# Swapping side chains on an antibody against RsfS

The starting design is an antibody Fv, modelled with its heavy chain (HC) on the target's loops and strands and its light chain (LC) mainly on a helical patch. The target is ribosomal silencing factor RsfS from Gammaproteobacteria.

Target: MPKIPSEVKKIKKICLEALDDMKAQDVSEIDIDKYSSFASNLIIATGTSSRHLKSISEKIIDTLKDNKIKILGTEGQEAKEWILIDIGDILVNIMTEESREHYDLESLWDREQT

Starting design: VH: EVKLLESGPGLVQPSQTLSLTCTVSGFSLTDYTVSWVRQPPGKGLEWIAAIFKRGSTEYNSALKSRLSINRDTSKSQVFLKMNSLQTEDTAIYFCTRNEQILAFAYWGPGTMVTVSS VL: DIQMTQSPPSLSASLGDKVTITCQASQDVVRALAWYQQKPGKAPRQLIRYADLLDLGTPSRFSGSGSGRDFSFSISNVASEDIASYYCLQAFSGYTFGAGTKLEIK

Backbone model:
């Protein structure tokens, strides 16, 4: 079942507040609903080190679990440069500055602005 | 544990309709997209169709007029129908789960479909 | 529709060699490209996603590179278990596999 807009807004608020609390940098939100059949919202944030990425991801995961929100999966927690948290309608990407520039998820998904 | 398993008739005759079922476990069809990919004997892989987690469908343009993909989310099943079979439709048919970053990380073992008189 | 031109169609290599396979897209697919290994009689296995990101369990002797339209896949230190067919896949707009490359060990 697709999530209703108020539920998506609640989950997004939890993620954004955790990113702010953990001092993530350059937080970007992209509406990908027109281009993705997998998710409606992409969140991209920068961390300063592999430890910082891990700490941010753990905070988000723990807060979502405390609120009984299902996490479909996580990727890259062992990786030092890019962690993905899949929340269904929302994809959270926590990346080092170098990996964020390299993979350029913004160009892949923010097609209408270019 | 994520699993996908195809089932089908094995042998069908030309002009008949192929009906394939992919039974999934370890995930919900409302959370993930499922695709069908086929491979004729000795040939390469060909993506055929997808049914997205939100319920929309997409088809390989060359085959679209003959294809229908549907699902029953409560039974964890995805269905593929292909009309007007020809011998060139002989292939192994795989179902696969589309991943969020890109591409197909989880595959079923495939089911062989032979179209022969 | 996006076409993928994969070359070569077949390769013969000695153990320990480095081999390289290429795929060219008919249009810009950014980094929406994956690489698959398929052993005879088995389902394909994804090795690399997003052009150069190794999937969990992919040996480090496998690598990918490229963006846009031109992509490469390499196996360093080829081993006997690498006998398989290899396919690229673009997933930027629809899904298109390359025609495949059959790797043999001589």
């Amino acid at each position: 079942m697709p999530k209703i807009p108020s539920e998506v807004k609640k989950i997004k608020k939890i993620c954004l507040e955790a990113l702010d609390d953990m001092k993530a940098q350059d937080v970007s939100e992209i509406d990908i609903d027109k281009y993705s059949s997998f998710a409606s919202n992409l969140i991209i944030a920068t961390g300063t080190s592999s430890r910082h990425l891990k700490s941010i991801s753990e905070k988000i995961i723990d807060t979502l679990k405390d609120n009984k929100i299902k996490i479909l999966g996580t990727e890259g927690q062992e990786a030092k440069e890019w962690i993905l948290i899949d929340i269904g309608d929302i994809l959270v990407n926590i990346m080092t500055e170098e990996s964020r520039e390299h993979y350029d998820l913004e160009s892949l998904w923010d097609r209408e602005q270019t | 544990e994520v699993k996908l398993l195809e089932s089908g008739p094995g042998l069908v005759q030309p002009s008949q309709t192929l009906s394939l079922t992919c039974t999934v476990s370890g995930f919900s069809l409302t959370d993930y997209t499922v695709s069908w990919v086929r491979q004729p004997p000795g040939k390469g892989l060909e993506w055929i169709a997808a049914i997205f987690k939100r319920g929309s469908t997409e088809y390989n343009s060359a085959l679209k007029s003959r294809l229908s993909i549907n699902r029953d989310t409560s039974k964890s099943q995805v269905f593929l129908k292909m009309n007007s079979l020809q011998t060139e439709d002989t292939a192994i048919y795989f179902c696969t789960r589309n991943e969020q970053i890109l591409a197909f990380a989880y595959w079923g073992p495939g089911t062989m479909v032979t179209v022969s008189s | 529709d996006i076409q993928m031109t994969q070359s070569p169609p077949s390769l013969s290599a000695s153990l320990g060699d480095k081999v390289t396979i290429t795929c060219q897209a008919s249009q810009d697919v950014v980094r929406a490209l994956a690489w698959y290994q398929q052993k005879p009689g088995k389902a394909p296995r994804q090795l690399i996603r997003y052009a150069d990101l190794l999937d969990l369990g992919t040996p480090s002797r496998f690598s990918g590179s490229g963006s846009g339209r031109d992509f490469s896949f390499s196996i360093s230190n080829v081993a006997s278990e690498d006998i398989a067919s290899y396919y690229c896949l673009q997933a930027f707009s629809g899904y298109t596999f390359g025609a495949g490359t059959k790797l043999e060990i001589k």

Antibody residues carry HC or LC and are numbered sequentially along each chain; unprefixed residues are the target's. HC CDR-H2 meets the loop around F38, CDR-H3 reaches W82 and L84, and the LC covers H102, Y103 and L108.

Every structure and verdict here comes from computation, not from an assay. Each step is compared with the reference, the best design so far.

## Step 1: HC D31→S + LC Y95→R

What happens when CDR-H1 loses an acid and CDR-L3 gains a base?

Prediction: The design ranks lower. HC S31 still rests on L72 but cannot keep the salt bridge to K70. LC Y95 grazes F38, whereas arginine finds no steady partner. Either loss could matter.

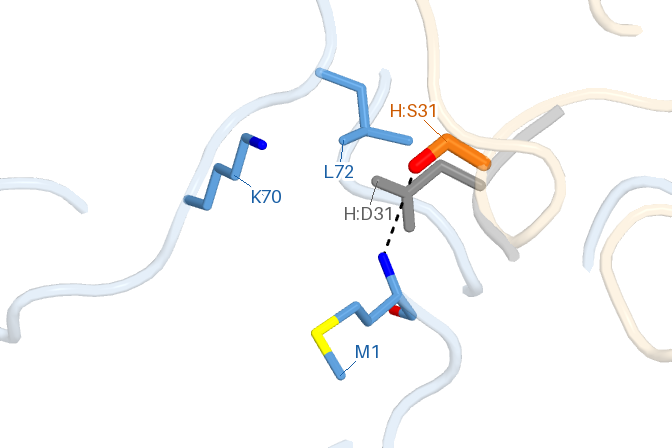
HC D31→S near K70 and L72, with the old side chain gray, the new one orange and target residues blue. The close-ups each come from a single predicted structure, whose polar contacts are dashed; some don't hold up in repeat predictions, and the text doesn't count them.

## Step 2: HC K53→R + LC R31→F + LC F92→Y

How does a CDR-H2 arginine fare alongside aromatic swaps in CDR-L1 and CDR-L3?

Prediction: Predicted affinity rises, and this becomes the reference. HC R53 keeps lysine's hydrogen bonds to the F38 and G88 backbones and adds a salt bridge to D86, plausibly through its broader charged tip. LC F31 gives up hydrogen bonding to H102 but still lies against H102 and Y103. LC Y92 adds a backbone hydrogen bond to R111. The credit cannot be divided.

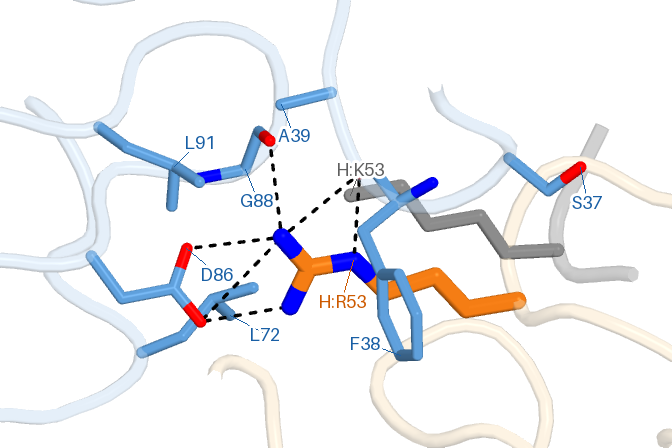
HC K53→R among F38, D86 and G88.

## Step 3: LC V30→G + LC S93→G

What do glycines do in CDR-L1 and CDR-L3?

Prediction: The rank is about unchanged, so the reference stays. LC V30 only brushes Y103 and L108, and LC S93 skims R111, so there is probably little to lose.

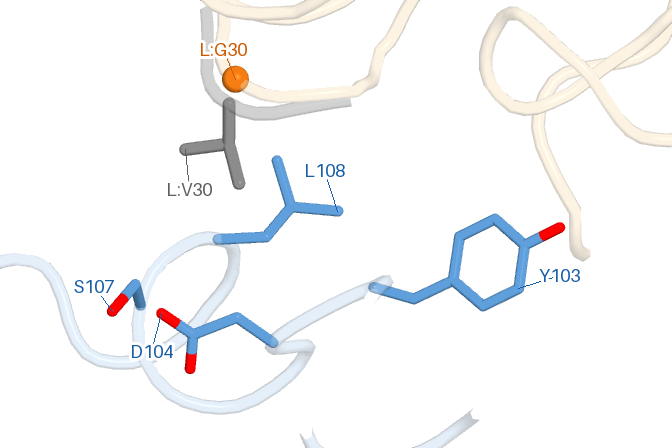
LC V30→G beside Y103 and L108.

## Step 4: HC R53→M + HC I101→L + LC D52→L

What if charges in CDR-H2 and CDR-L2 turn hydrophobic while CDR-H3 takes a leucine?

Prediction: The design ranks far lower. It has no reliable pose, so its contacts cannot be read. Chemically, methionine cannot reproduce the bridge to D86, nor leucine the hydrogen bonds from LC D52 to H102 and Y103.

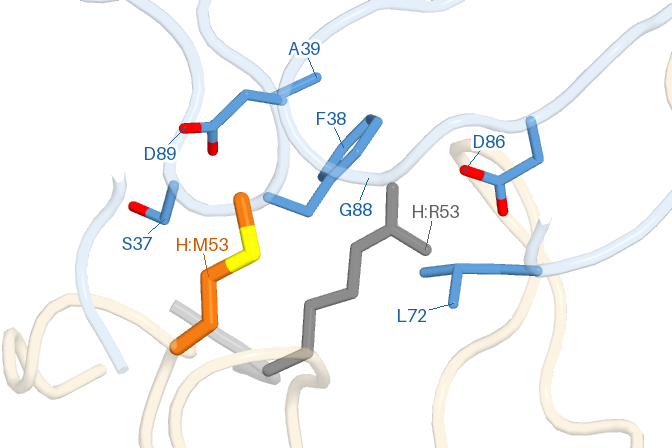
HC R53→M, shown with F38, D86 and G88.

## Step 5: HC T33→I + HC N98→I + LC D52→V

How do branched hydrophobes compare with polar residues in CDR-H1, CDR-H3 and CDR-L2?

Prediction: Predicted affinity falls. Both isoleucines touch F38, as their predecessors do. LC V52 leans on Y103 without hydrogen bonding, and HC R54 loses contact with S36, S37 and F38 while gaining a bridge to D89. Added greasiness apparently does not cover these losses.

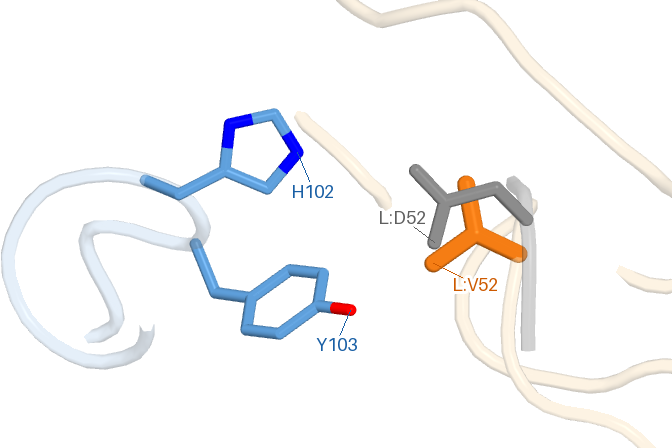
LC D52→V next to H102 and Y103.

## Step 6: HC F52→P + LC L53→Y

What follows from removing an aromatic ring in CDR-H2 and adding one in CDR-L2?

Prediction: The pair is predicted to be tolerated, but is not carried forward. HC P52 keeps S37 and loses F38, while LC Y53 reaches Y103 as well as W82. The changes may offset each other.

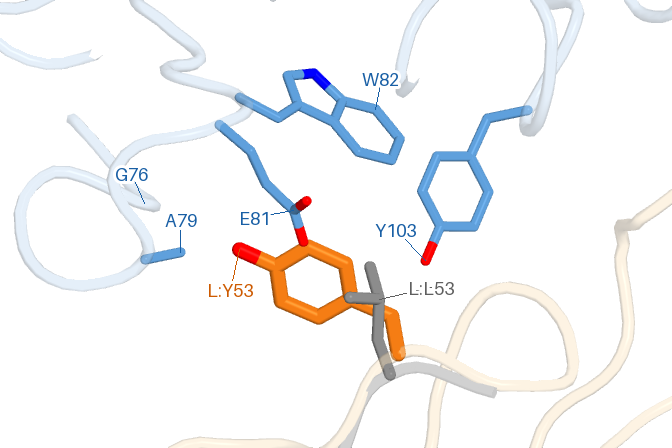
LC L53→Y with W82 and Y103.

## Step 7: LC V30→Y + LC S93→Y

How do tyrosines fare in CDR-L1 and CDR-L3?

Prediction: The design ranks about level, and the reference stands. LC Y30 turns a glancing touch on L108 into packing, while LC Y93 finds no lasting contact. Elsewhere HC Q100 lets go of D86, perhaps cancelling any gain.

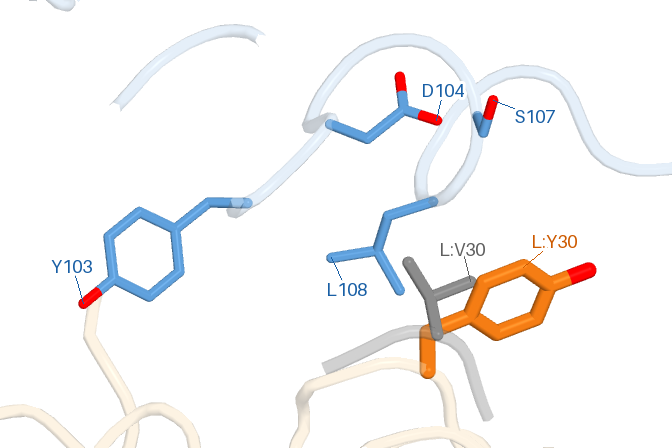
LC V30→Y near Y103, S107 and L108.

## Step 8: HC F52→L + LC Y95→I

What if rings in CDR-H2 and CDR-L3 become aliphatic side chains?

Prediction: The swaps are predicted to be damaging. Neither position now reaches F38. HC R53 also loses D86, and HC R54 slips off S36 and F38, suggesting that the rings help seat CDR-H2.

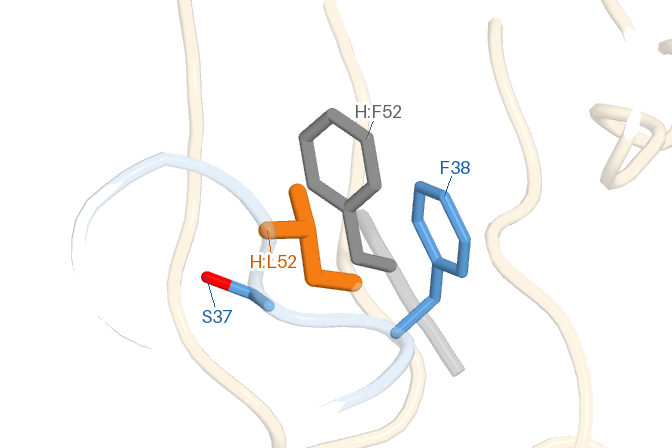
HC F52→L beside S37 and F38.

## Step 9: HC R53→K + HC R54→K

How does lysine compare with arginine in CDR-H2?

Prediction: Predicted affinity falls sharply. HC K53 loses the D86 bridge. HC K54 keeps the bridge to D33 but drops the hydrogen bonds to the S36 and A39 backbones, along with packing on F38 and S40. Charge is unchanged, so arginine's flat, donor-rich guanidinium group is probably what counts.

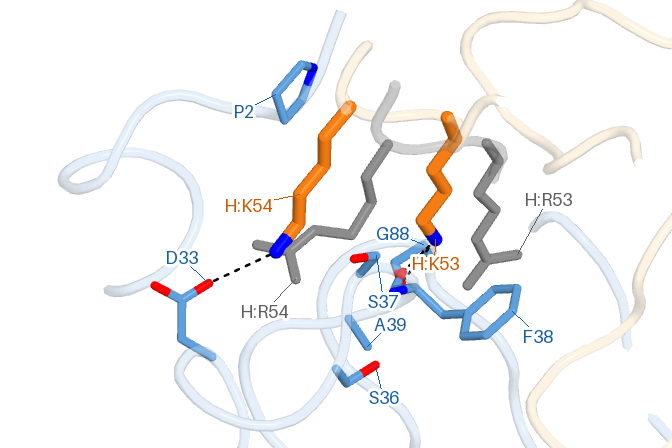
HC R53→K + HC R54→K with D33, S36, F38 and A39.

## Step 10: HC D31→S + HC R53→K

What comes of pairing serine in CDR-H1 with lysine in CDR-H2?

Prediction: This variant ranks lower. The K70 bridge disappears, and HC R54 stops packing against F38 and S40. Here HC K53 does hold D86, so loss of that bridge cannot explain every setback involving lysine.

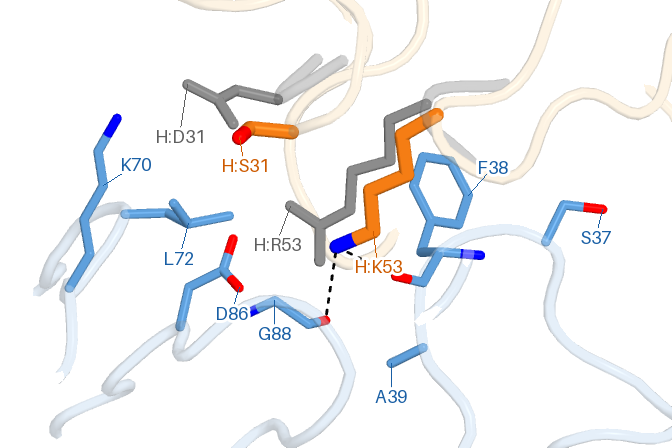
HC D31→S + HC R53→K with F38, K70, L72 and D86.

## Step 11: HC D31→S + LC A32→V + LC D52→M

What if two acids go and a CDR-L1 alanine grows?

Prediction: Modelled affinity falls. LC V32 settles onto L108, but the K70 bridge is gone, and LC M52 touches H102 and Y103 without hydrogen bonding. LC Y92 also leaves R111. Extra packing seems a poor exchange for these polar contacts.

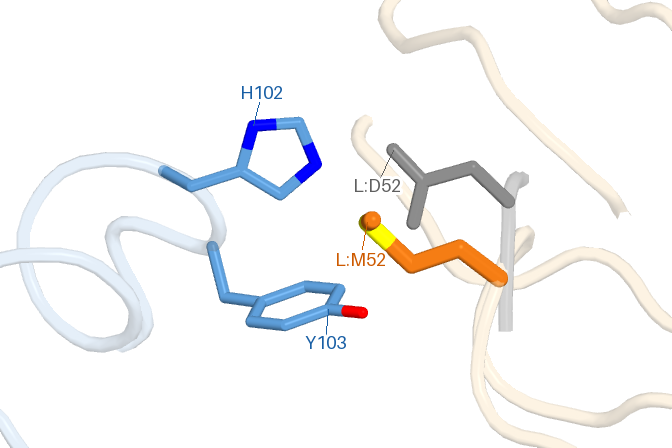
LC D52→M alongside H102 and Y103.

## Step 12: HC R54→Y + HC I101→V + LC Y95→L

How does tyrosine in CDR-H2 combine with smaller residues in both CDR3 loops?

Prediction: The combination ranks lower. HC Y54 abandons D33 and the F38 loop for the target's N-terminus and D89, while HC R53 loses D86. HC V101 finds F38 and W109, and LC L95 has no steady partner. The disturbed CDR-H2 grip is a plausible cause.

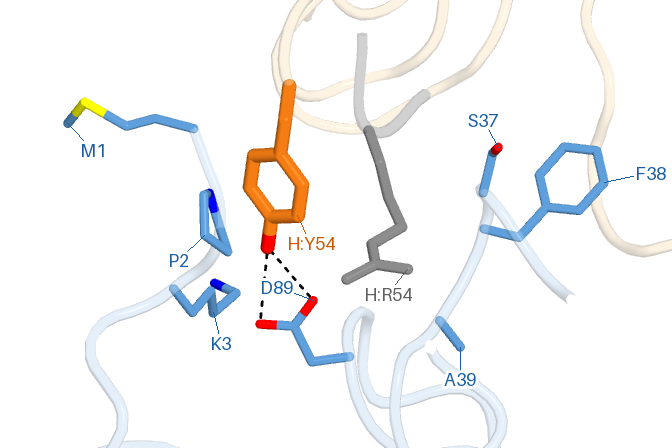
HC R54→Y with M1, P2, K3, F38 and D89.

## Step 13: HC R53→K + HC N98→K + LC Y50→W

What do two HC lysines and a CDR-L2 tryptophan bring?

Prediction: They are predicted to be severely damaging. No dependable pose emerges to explain why. In the reference, HC N98 lies against F38 and LC Y50 nestles among W82, Y103, L105 and L108, so added charge or bulk may fit poorly.

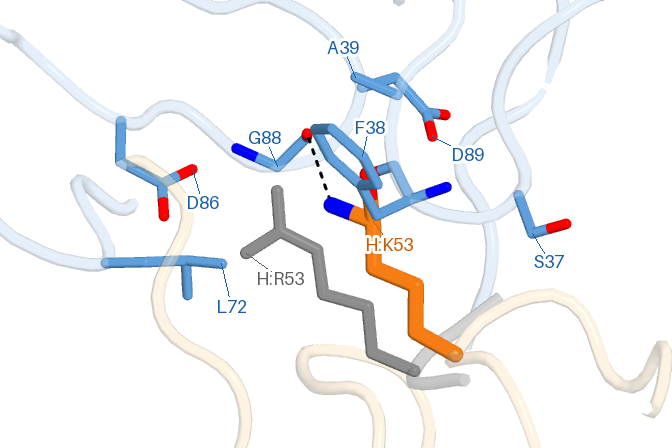
HC R53→K, drawn with F38, D86 and G88.

## Step 14: HC E99→A + LC D52→R

What if CDR-H3 loses a charge and CDR-L2 reverses one?

Prediction: Predicted affinity falls. Alanine removes a like-charge pairing with E75, and LC R52 bridges to E81 while still hydrogen bonding to Y103. Both look helpful, but the hydrogen bond to H102 goes and HC Q100 leaves D86. The contacts offer no clear explanation.

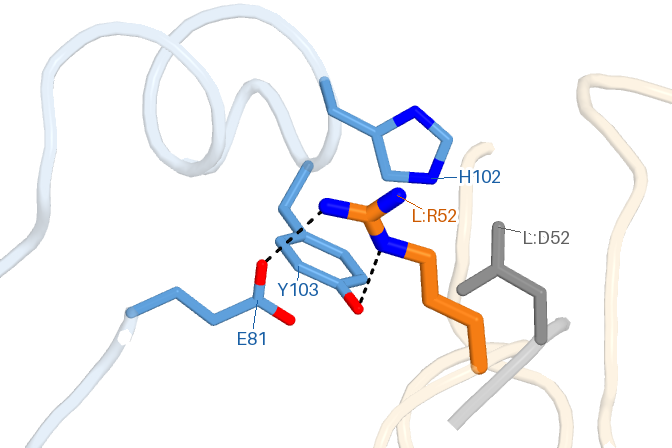
LC D52→R near E81, H102 and Y103.

## Step 15: HC I101→Y + LC V30→Y

How do tyrosines fare in CDR-H3 and CDR-L1?

Prediction: The pair is predicted to be advantageous and joins the reference. HC I101 only skims W82, L84 and N93, whereas tyrosine lies against E75, W82 and L84, probably filling spare room. LC Y30 meets L108. Its neutral showing in step 7 points toward HC Y101, though neither swap is tested alone.

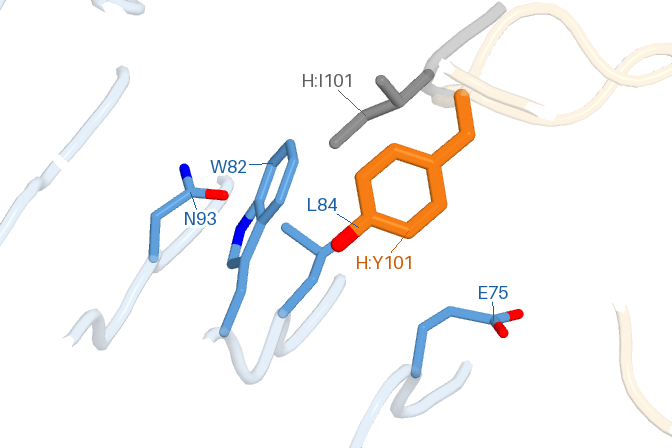
HC I101→Y among E75, W82, L84 and N93.

## Step 16: HC R53→T + HC E99→P + LC F31→L

What do smaller side chains in CDR-H2 and CDR-L1 do alongside a CDR-H3 proline?

Prediction: The design ranks far lower. HC T53 bonds to the S37 backbone and no longer reaches D86 or G88, while HC T33, HC F52 and HC R54 all leave F38. LC L31 loses H102. HC P99 makes no steady contact and may reshape its loop.

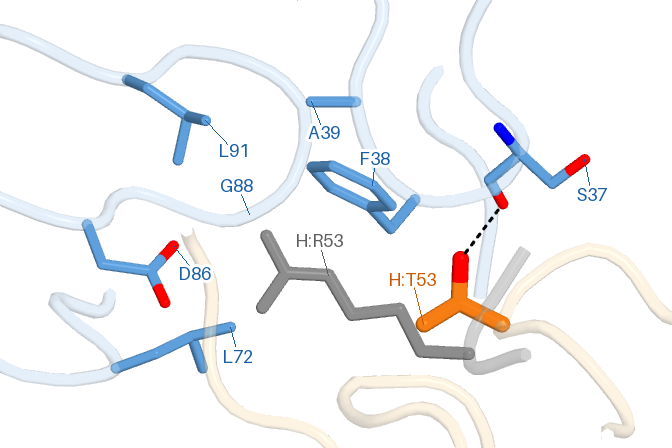
HC R53→T with S37, F38, D86 and G88.

## Step 17: HC R53→K + LC F31→R

What happens when these two positions return to their starting residues?

Prediction: Computed affinity falls. LC R31 regains hydrogen bonding to H102, but HC K53 misses D86, and HC R54 loses S36, S37 and F38. Arginine at HC 53 may help position its neighbour.

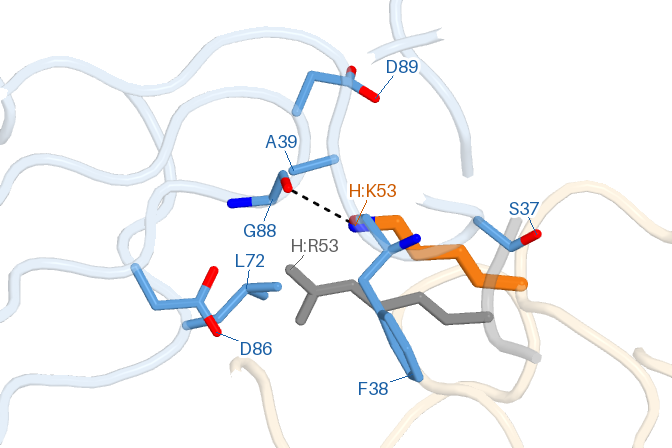
HC R53→K beside S37, F38 and D86.

## Step 18: HC R53→K + LC Y30→V + LC F31→R

What if LC 30 reverts along with them?

Prediction: This also ranks lower than the reference. LC V30 touches S107 and L108, and LC R31 bonds to H102. The D86 bridge and the packing of HC R54 on S37 and F38 are again missing, suggesting the same weakness.

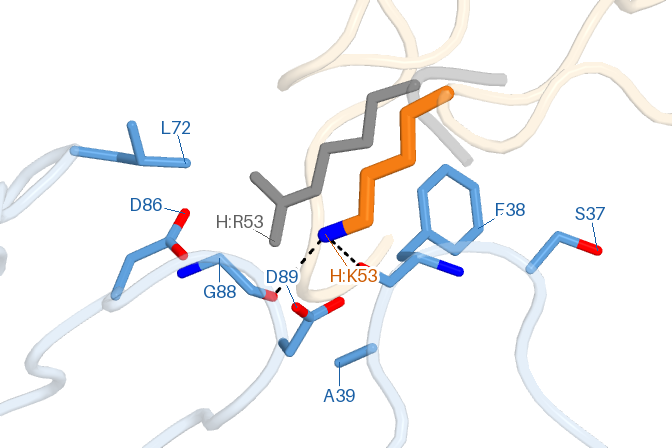
HC R53→K near F38, D86 and G88.

## The final design: HC K53→R + HC I101→Y + LC V30→Y + LC R31→F + LC F92→Y

The best design comes from step 15 and includes the swaps of step 2. It ranks far higher than the start, with moderate confidence in its predicted interface.

Final design: VH: EVKLLESGPGLVQPSQTLSLTCTVSGFSLTDYTVSWVRQPPGKGLEWIAAIFRRGSTEYNSALKSRLSINRDTSKSQVFLKMNSLQTEDTAIYFCTRNEQYLAFAYWGPGTMVTVSS VL: DIQMTQSPPSLSASLGDKVTITCQASQDVYFALAWYQQKPGKAPRQLIRYADLLDLGTPSRFSGSGSGRDFSFSISNVASEDIASYYCLQAYSGYTFGAGTKLEIK

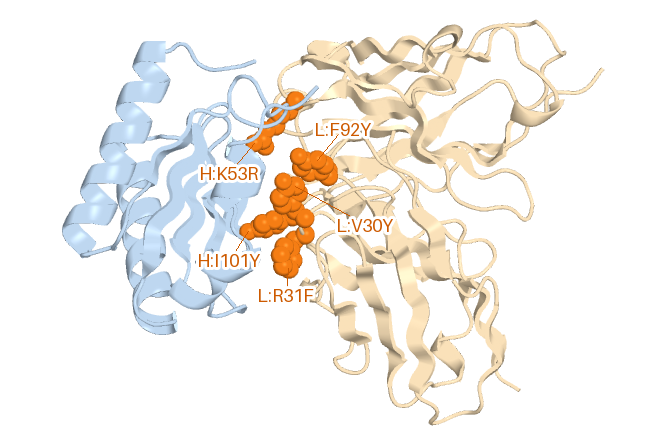
The final complex, with the target pale blue, the binder pale orange and side chains that differ from the start as orange spheres.

## What RsfS wants from a binder

Because the swaps come in groups, preferences at single positions are inferences. The predictions favor arginines at HC 53 and HC 54, pairing with D86 and D33 and hydrogen bonding to the backbone around F38, with aromatic HC F52 alongside. They also favor rings against the strands and helical patch: HC Y101 on W82 and L84, LC Y50 on W82 and Y103, LC F31 on H102 and Y103, and LC Y92 on L108. Aspartates suit HC 31, opposite K70, and LC 52, opposite H102 and Y103.

LC 30 and LC 93 appear permissive. The predictions argue against replacing the CDR-H2 arginines, even with lysine, or trading away those aspartates' polar contacts. Every variant replacing LC Y95 also ranks lower, so even that lightly engaged ring is best left in place.